Reshaping a minibinder for an Aha1-like protein

The target is an Actinomycetes protein, or possibly one domain of it, annotated as containing an Activator of Hsp90 ATPase homologue 1/2-like C-terminal domain.

Target sequence: MPDILHRISIDAPSQRVHDLIASTDGIALWWTGRPLTGDHAVGSGFGVCFGDADKPAAVMEVLTDTPDHVVWRVIEGPDSWIDTRISFTLRPRDDGGTTLLFTHAGWQEAGEFMSGCSTNWGSYLTSLKTGAESGAFAAYPAGEISRWD

The starting design is a helical minibinder of 87 residues: RRRSSGLSSRELLAFIARVLRRFIARRRRRGKPPHVTTLDFKVQLLVQARAAGLNGKELVREYADEIREEVRESNEEVAREEAEERQ

The two are predicted to dock like this:
């Protein structure tokens, strides 16, 4: 099963990066550009909404939330996303920054949709990076580089 | 009448009510507003139904009216409790 993998260097403390990935307010800043539904808490879940949509585009269960590791399981969304896992691993660096390892794991096949999702994850992880460093987020729609038109 | 889960409608409605009560209680413990939208609850219900081995999409679709009513009643109770605390 193919996985989407990203490695990104962030010049901000890991606690700041964790605050942005492990809260619905934080996720709205770097990814969705609007409020999420639900809660980010282990054993609970949240939905991500974009633009003027009335319903979440995806719903995630929060499986893990520790200072260095956050894991979501997709329970609703695009068919290829269902039962995949999205994970963030934070490694503090000696210079005070953070190395972020990102995985969207468990795809059934590597195809054009997976490729477009990888591009968009790279864009939104850059939004997370610049937002954590300086407050300069690039959430949806600016962060949506690959579109399906 | 049995559903794909093997539970009766009464059992499924009881499950829905339990999930809402637990959701509100958890939000209160975490200092979050106990007033929730129907969509907030539907998201939580999808998560908890999966954990219980139930078909969450089927549950949300079939009991949509009951879910809205449970949320409405819960929010009304929250509002009454807050008004009493201010007195």

The site on the target combines a loop, T37 to V42, with a patch of strands that includes G43 to G47, V59 to E61, R73, I75, E76 and D83. Nobody has measured binding here: every structure and outcome comes from a prediction model. Each mutant is made from the best design so far and compared with it.

What happens with L46K? The binder's L46, on helix 2, only grazes the target's V59, I75 and E76. The mutant ranks worse. The lysine packs against target E76 and forms a salt bridge with it, so the new contacts do not explain the loss.

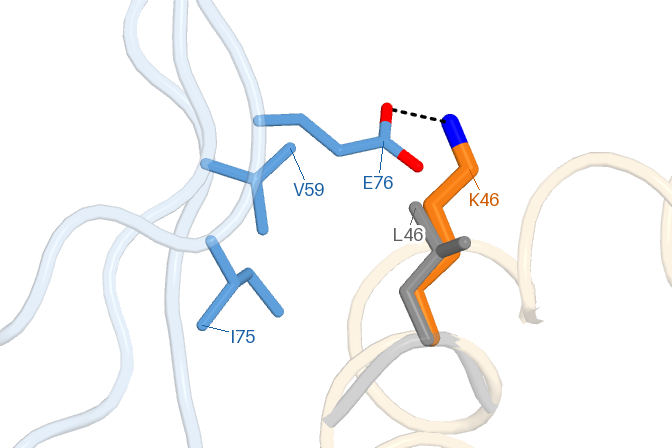
L46K near target V59, I75 and E76, with the old side chain in gray, the new one in orange and the target's residues in blue. The close-ups each come from a single predicted structure, whose polar contacts are dashed; only those that persist from model to model count as bonds in the text.

How do Q44R and Q48L fare together? On helix 2, Q44 packs and hydrogen bonds with target S44, while Q48 hydrogen bonds to the backbone of target G43. The pair is predicted to diminish binding sharply, and the model finds no convincing placement. Leucine cannot make that side-chain hydrogen bond and arginine adds length and charge, so either could be responsible.

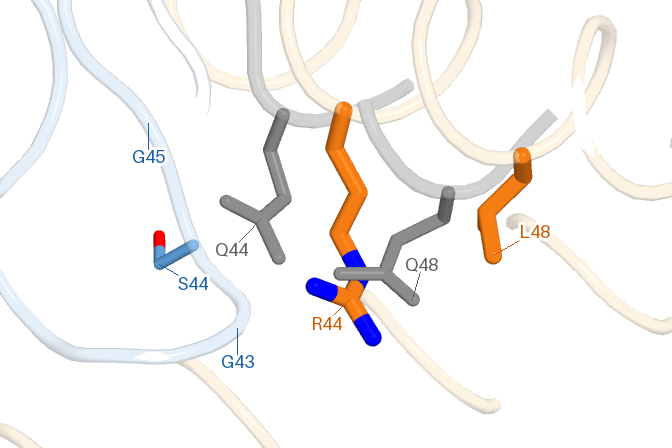
Q44R and Q48L laid onto the earlier design's pose, near target G43, S44 and G45.

What about Q44M with V47L? Besides the polar contact at Q44, this changes V47, which rests against target S44 and E61. The mutant is far less likely to bind, by the model, and has no reliable pose. Methionine gives up glutamine's amide, and leucine may be too large for the space valine fills.

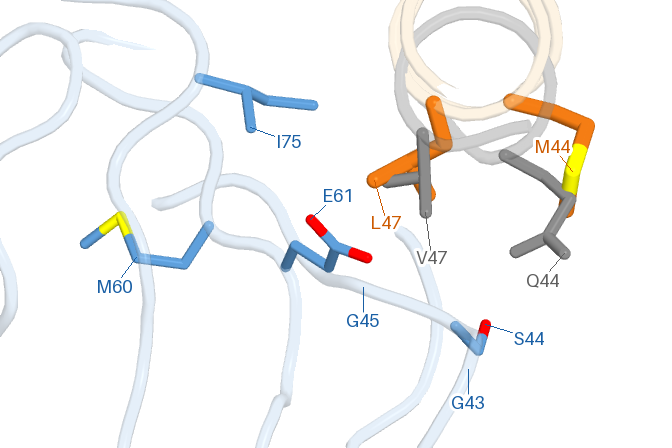
V47L and Q44M beside target G43 to G45, M60, E61 and I75.

What do K32Q and K57A do? The binder's K32, in a loop, just brushes target D39, and K57 on helix 3 packs and forms a salt bridge with target E76. The result is a large predicted loss, with no trustworthy pose. Removing two positive charges near acidic residues is a plausible cause, though their shares are unknown.

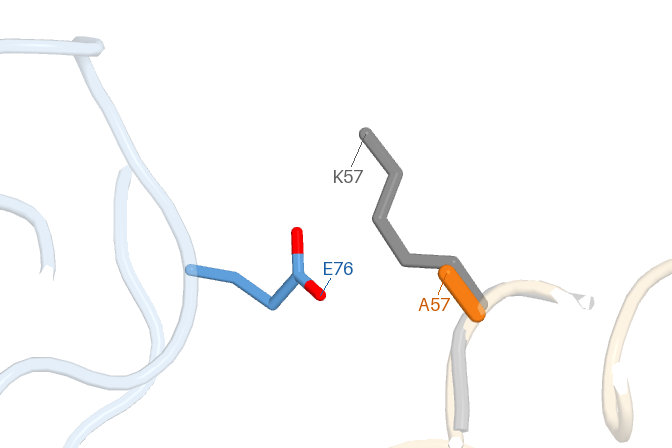
K57A beside target E76.

How does F23L combine with V47R? F23 on helix 1 lies against target D39, and V47 against target S44 and E61. This mutant ranks far worse, and the model cannot place it with confidence. Arginine might in principle pair with target E61, but it may crowd the strands, while leucine offers less surface than the aromatic ring.

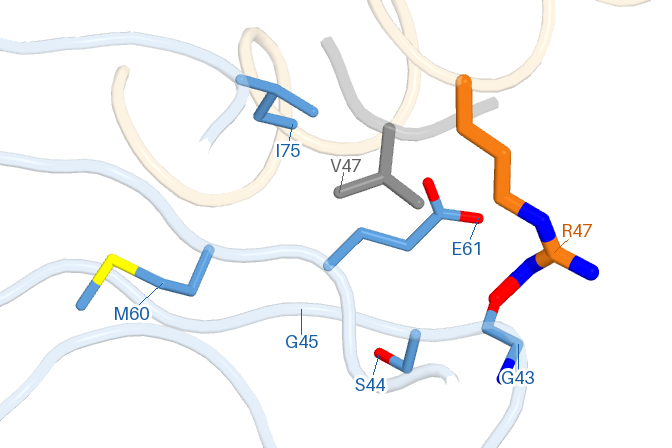
V47R among target G43 to G45, M60, E61 and I75.

What comes of R50K and L59I? R50 on helix 2 packs on target I75 and forms a salt bridge with target D83, but sits near the like-charged target R73. L59 on helix 3 has no consistent contact. The mutant is predicted to bind better, and both substitutions are kept.

K50 retains the packing and salt bridge, I59 stays off the target, and the binder's L46 now packs on target E76. Lysine may fit more comfortably beside target R73, although that closeness reappears in later models and L59I could also contribute.

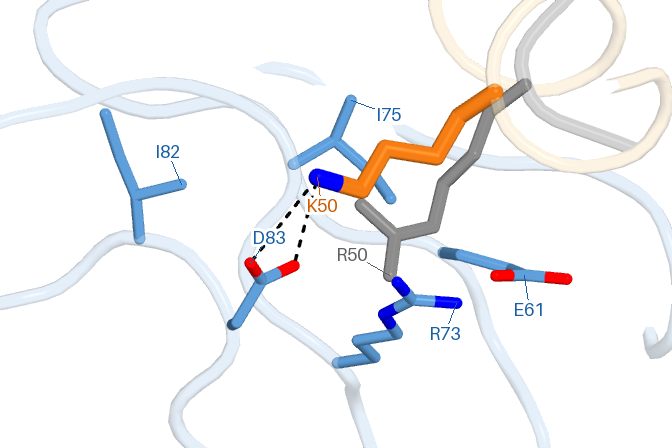
R50K with target E61, R73, I75, I82 and D83.

What does R27Q do alone? R27 on helix 1 packs against target D39 and makes a salt bridge with it. The substitution is predicted to diminish binding greatly. Glutamine hardly reaches the aspartate, and packing on target S44 shifts from the binder's Q44 to V47. As the only change, it suggests that arginine's charge and reach help hold helix 1 to the loop.

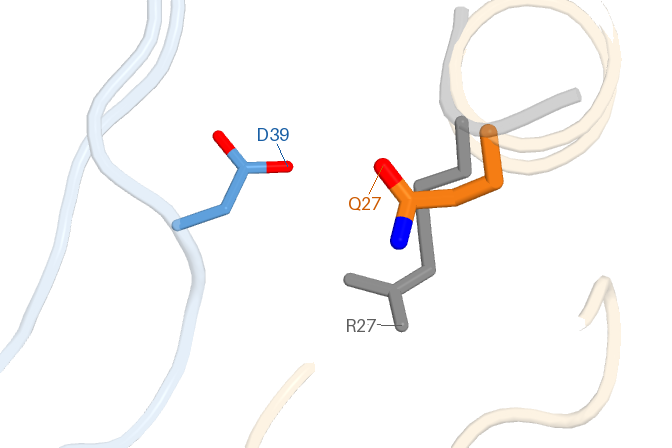
R27Q beside target D39.

And if R27Q is joined by D40Q? The binder's D40, on helix 2, hydrogen bonds to the backbone of target G38, next door to R27's partner. The mutant ranks far worse. Q27 again only skims target D39, Q40 has no lasting contact, and R30 and V43 lose their packing on target A41 and V59, respectively. Since R27Q is costly by itself, the effect of D40Q is unclear.

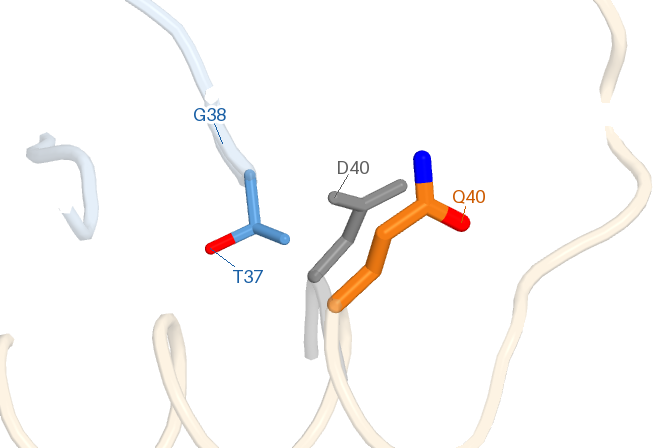
D40Q near target T37 and G38.

How do V47E and K57T perform? In the best design so far, V47 packs on target E61 and K57 on target E76. The mutant is predicted to bind far worse and gets no dependable pose. Charge offers a likely reason, since an acid arrives beside one target glutamate and a base leaves the other.

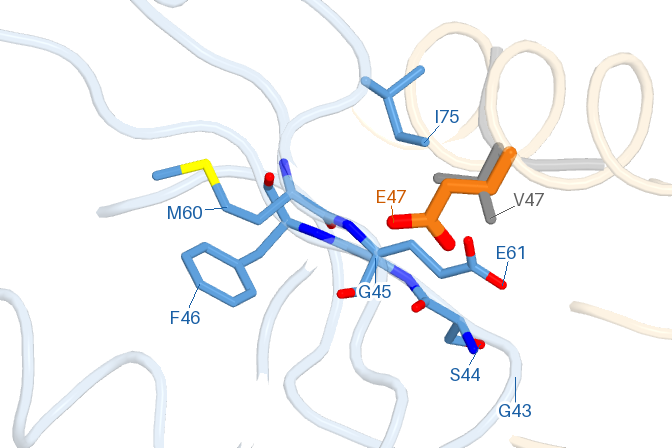
V47E laid onto the earlier design's pose, near target G43 to F46, M60, E61 and I75.

What about L39E with V78A? L39 on helix 2 packs against target T37 and P56, while V78 on helix 3 makes no regular contact. This is a predicted gain, and both substitutions carry forward.

E39 only brushes target T37 and D54, and A78 stays clear. The binder's V43 adds packing on target G45, while Q44 loses its hydrogen bond to target S44. These contacts give no clear explanation, and neither substitution can take the credit alone.

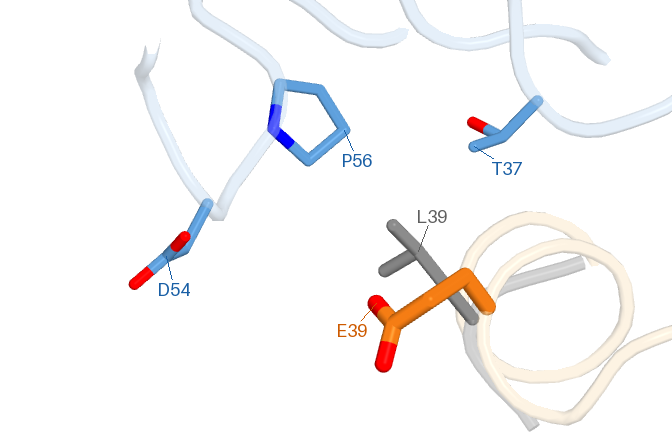
L39E near target T37, D54 and P56.

What follows from F23L and Q44Y? F23 rests on target D39, and Q44 now packs on target S44 and hydrogen bonds to the backbone of target G45. The mutant is less likely to bind, by the model. Tyrosine keeps the packing but not the hydrogen bond. L23 loses touch with the target, and R27 loses its packing and salt bridge with target D39, hinting that the ring at 23 helps position that arginine.

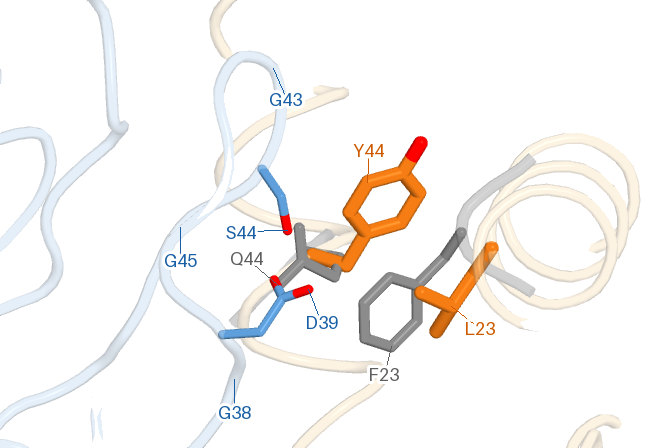
Q44Y and F23L with target G38, D39 and G43 to G45.

How do E39M and D40S fare? The binder's E39 lightly touches target T37 and D54, and D40 packs on target G38 and hydrogen bonds to its backbone. Together they rank far worse. Methionine restores packing on target T37 and P56, but serine only grazes target T37 and G38. The missing backbone hydrogen bond is a reasonable suspect, though D40S is not tested alone.

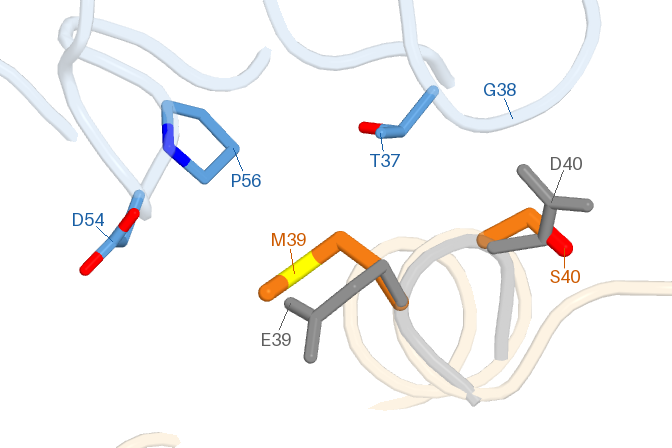
E39M and D40S near target T37, G38, D54 and P56.

What happens when R27Q meets L46K? R27 holds its salt bridge with target D39, and L46 packs on target E76. The combination brings a large predicted loss. K46 again pairs with target E76, but Q27 scarcely meets target D39, and F23 and R30 lose their packing on the target loop. A new salt bridge on the strands apparently cannot replace the one at the loop.

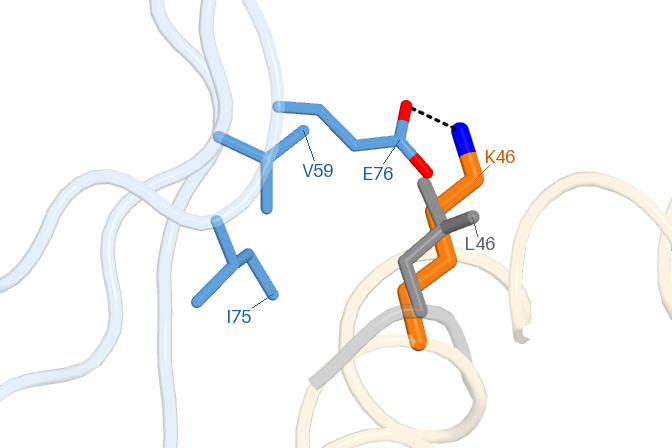
L46K beside target V59, I75 and E76.

What do V43W and V47I bring? On helix 2, V43 nestles against target G45, F46 and V59, and V47 against target E61. The mutant is far less likely to bind, by the model, which settles on no credible pose. Both side chains grow, tryptophan considerably, and may keep the helix from lying close to the strands.

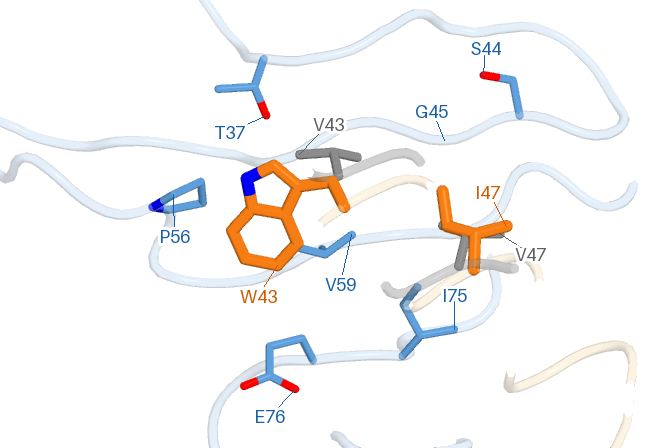
V43W and V47I among target T37, S44, G45, P56, V59, I75 and E76.

How about F23H with K50Y? F23 packs on target D39, while K50 packs on target I75 and pairs with target D83, close to target R73. The mutant is predicted to bind much worse. Tyrosine packs on target R73 and I75 but makes only a hydrogen bond to target D83. H23 makes little contact, and R27 loses its packing on target D39, so the cost could arise at either end of the site.

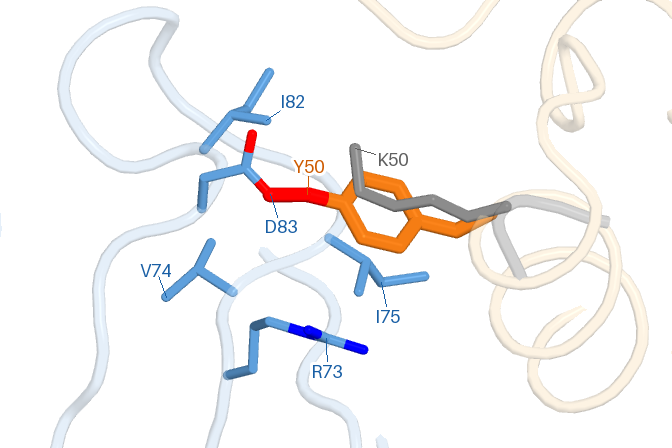
K50Y with target R73, V74, I75, I82 and D83.

What is the effect of R30H and K50Q? R30 on helix 1 lies against target A41, and K50 has its salt bridge with target D83. The mutant ranks far worse. Histidine hardly reaches target A41, while glutamine keeps the packing on target I75 and hydrogen bonds to target D83. As with tyrosine, a neutral residue at 50 accompanies a large loss, suggesting that the charge matters, though each case includes a second substitution.

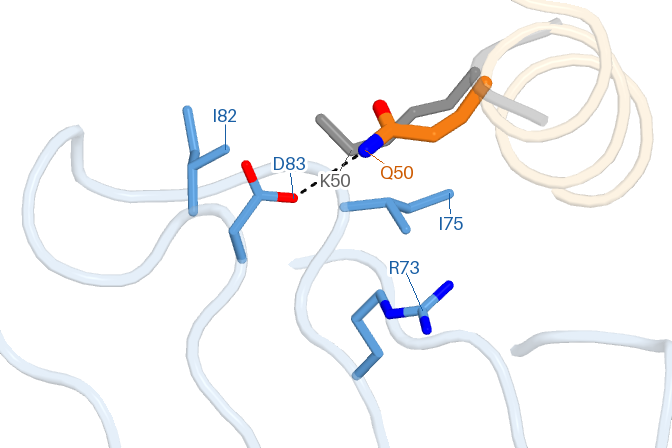
K50Q with target R73, I75, I82 and D83.

What does R26K do? R26 on helix 1 hydrogen bonds to target S44 in the best design so far. The substitution is predicted to boost binding and is kept. Lysine preserves that bond and adds one to the backbone of target V42, while Q44 stops packing on target S44. Its compact amino group probably suits the place where loop meets strand.

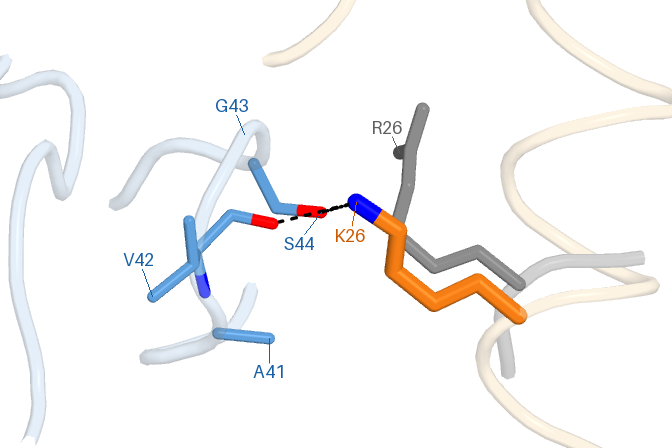
R26K beside target A41, V42, G43 and S44.

How do F23N and Q48S work together? F23 packs on target D39, and Q48 hydrogen bonds to the backbone of target G43. The mutant ranks worse.

Asparagine still packs on target D39 and hydrogen bonds to target D39 and S44, and the binder's R22, R27 and K32 gain polar contacts. However, S48 has no steady partner, K26 loses its bond to target V42, and R27 and R30 lose packing on the loop. The new contacts seem not to make up for those lost.

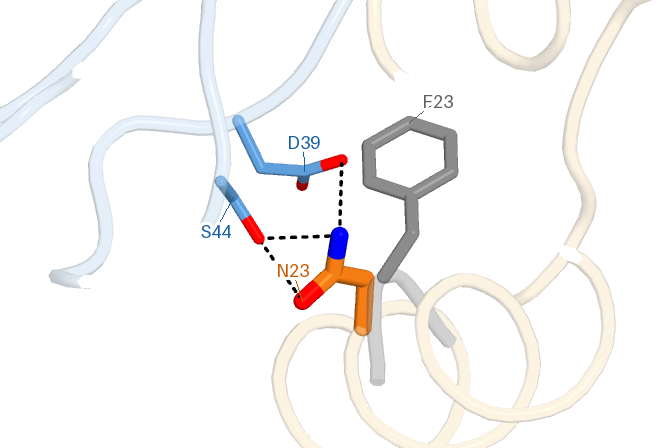
F23N near target D39 and S44, with the old binder laid onto the new pose.

The best design overall carries R26K, L39E, R50K, L59I and V78A. It ranks far better than the start, and the model is confident in its interface.

Final sequence: RRRSSGLSSRELLAFIARVLRRFIAKRRRRGKPPHVTTEDFKVQLLVQAKAAGLNGKEIVREYADEIREEVRESNEEAAREEAEERQ

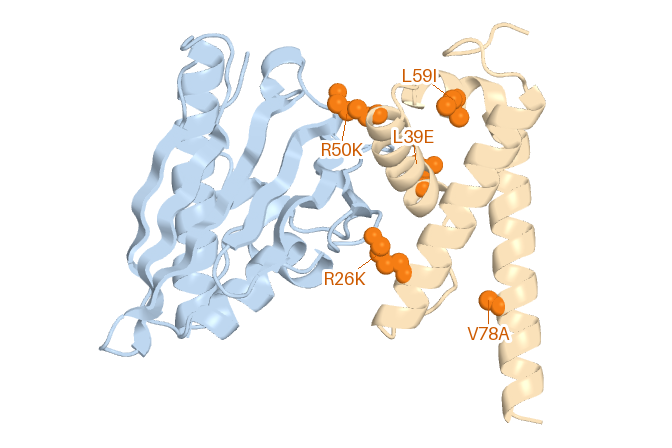
The whole final complex, with the target in pale blue, the binder in pale orange and side chains that differ from the start as orange spheres.

For this target, the predictions favor a binder that holds both the loop and the strands. On helix 1, the clearest preferences, each backed by a single substitution, are arginine at 27 for target D39 and lysine at 26 for target V42 and S44. F23 and R30 add packing on target D39 and A41.

On helix 2, the favored design hydrogen bonds to the target's backbone, using D40 for target G38, Q44 for target G45 and Q48 for target G43. It keeps small valines at 43 and 47 against the strands, leucine at 46 against target E76, and lysine at 50 for target I75 and D83. K57 on helix 3 also rests on target E76. Apart from position 46, these preferences come from paired substitutions and are less certain.

The predictions argue against neutralizing 27 or 50, putting lysine at 46, enlarging or charging the valines, and giving up the backbone hydrogen bonds. An added salt bridge or hydrogen bond is not, by itself, enough to expect better binding.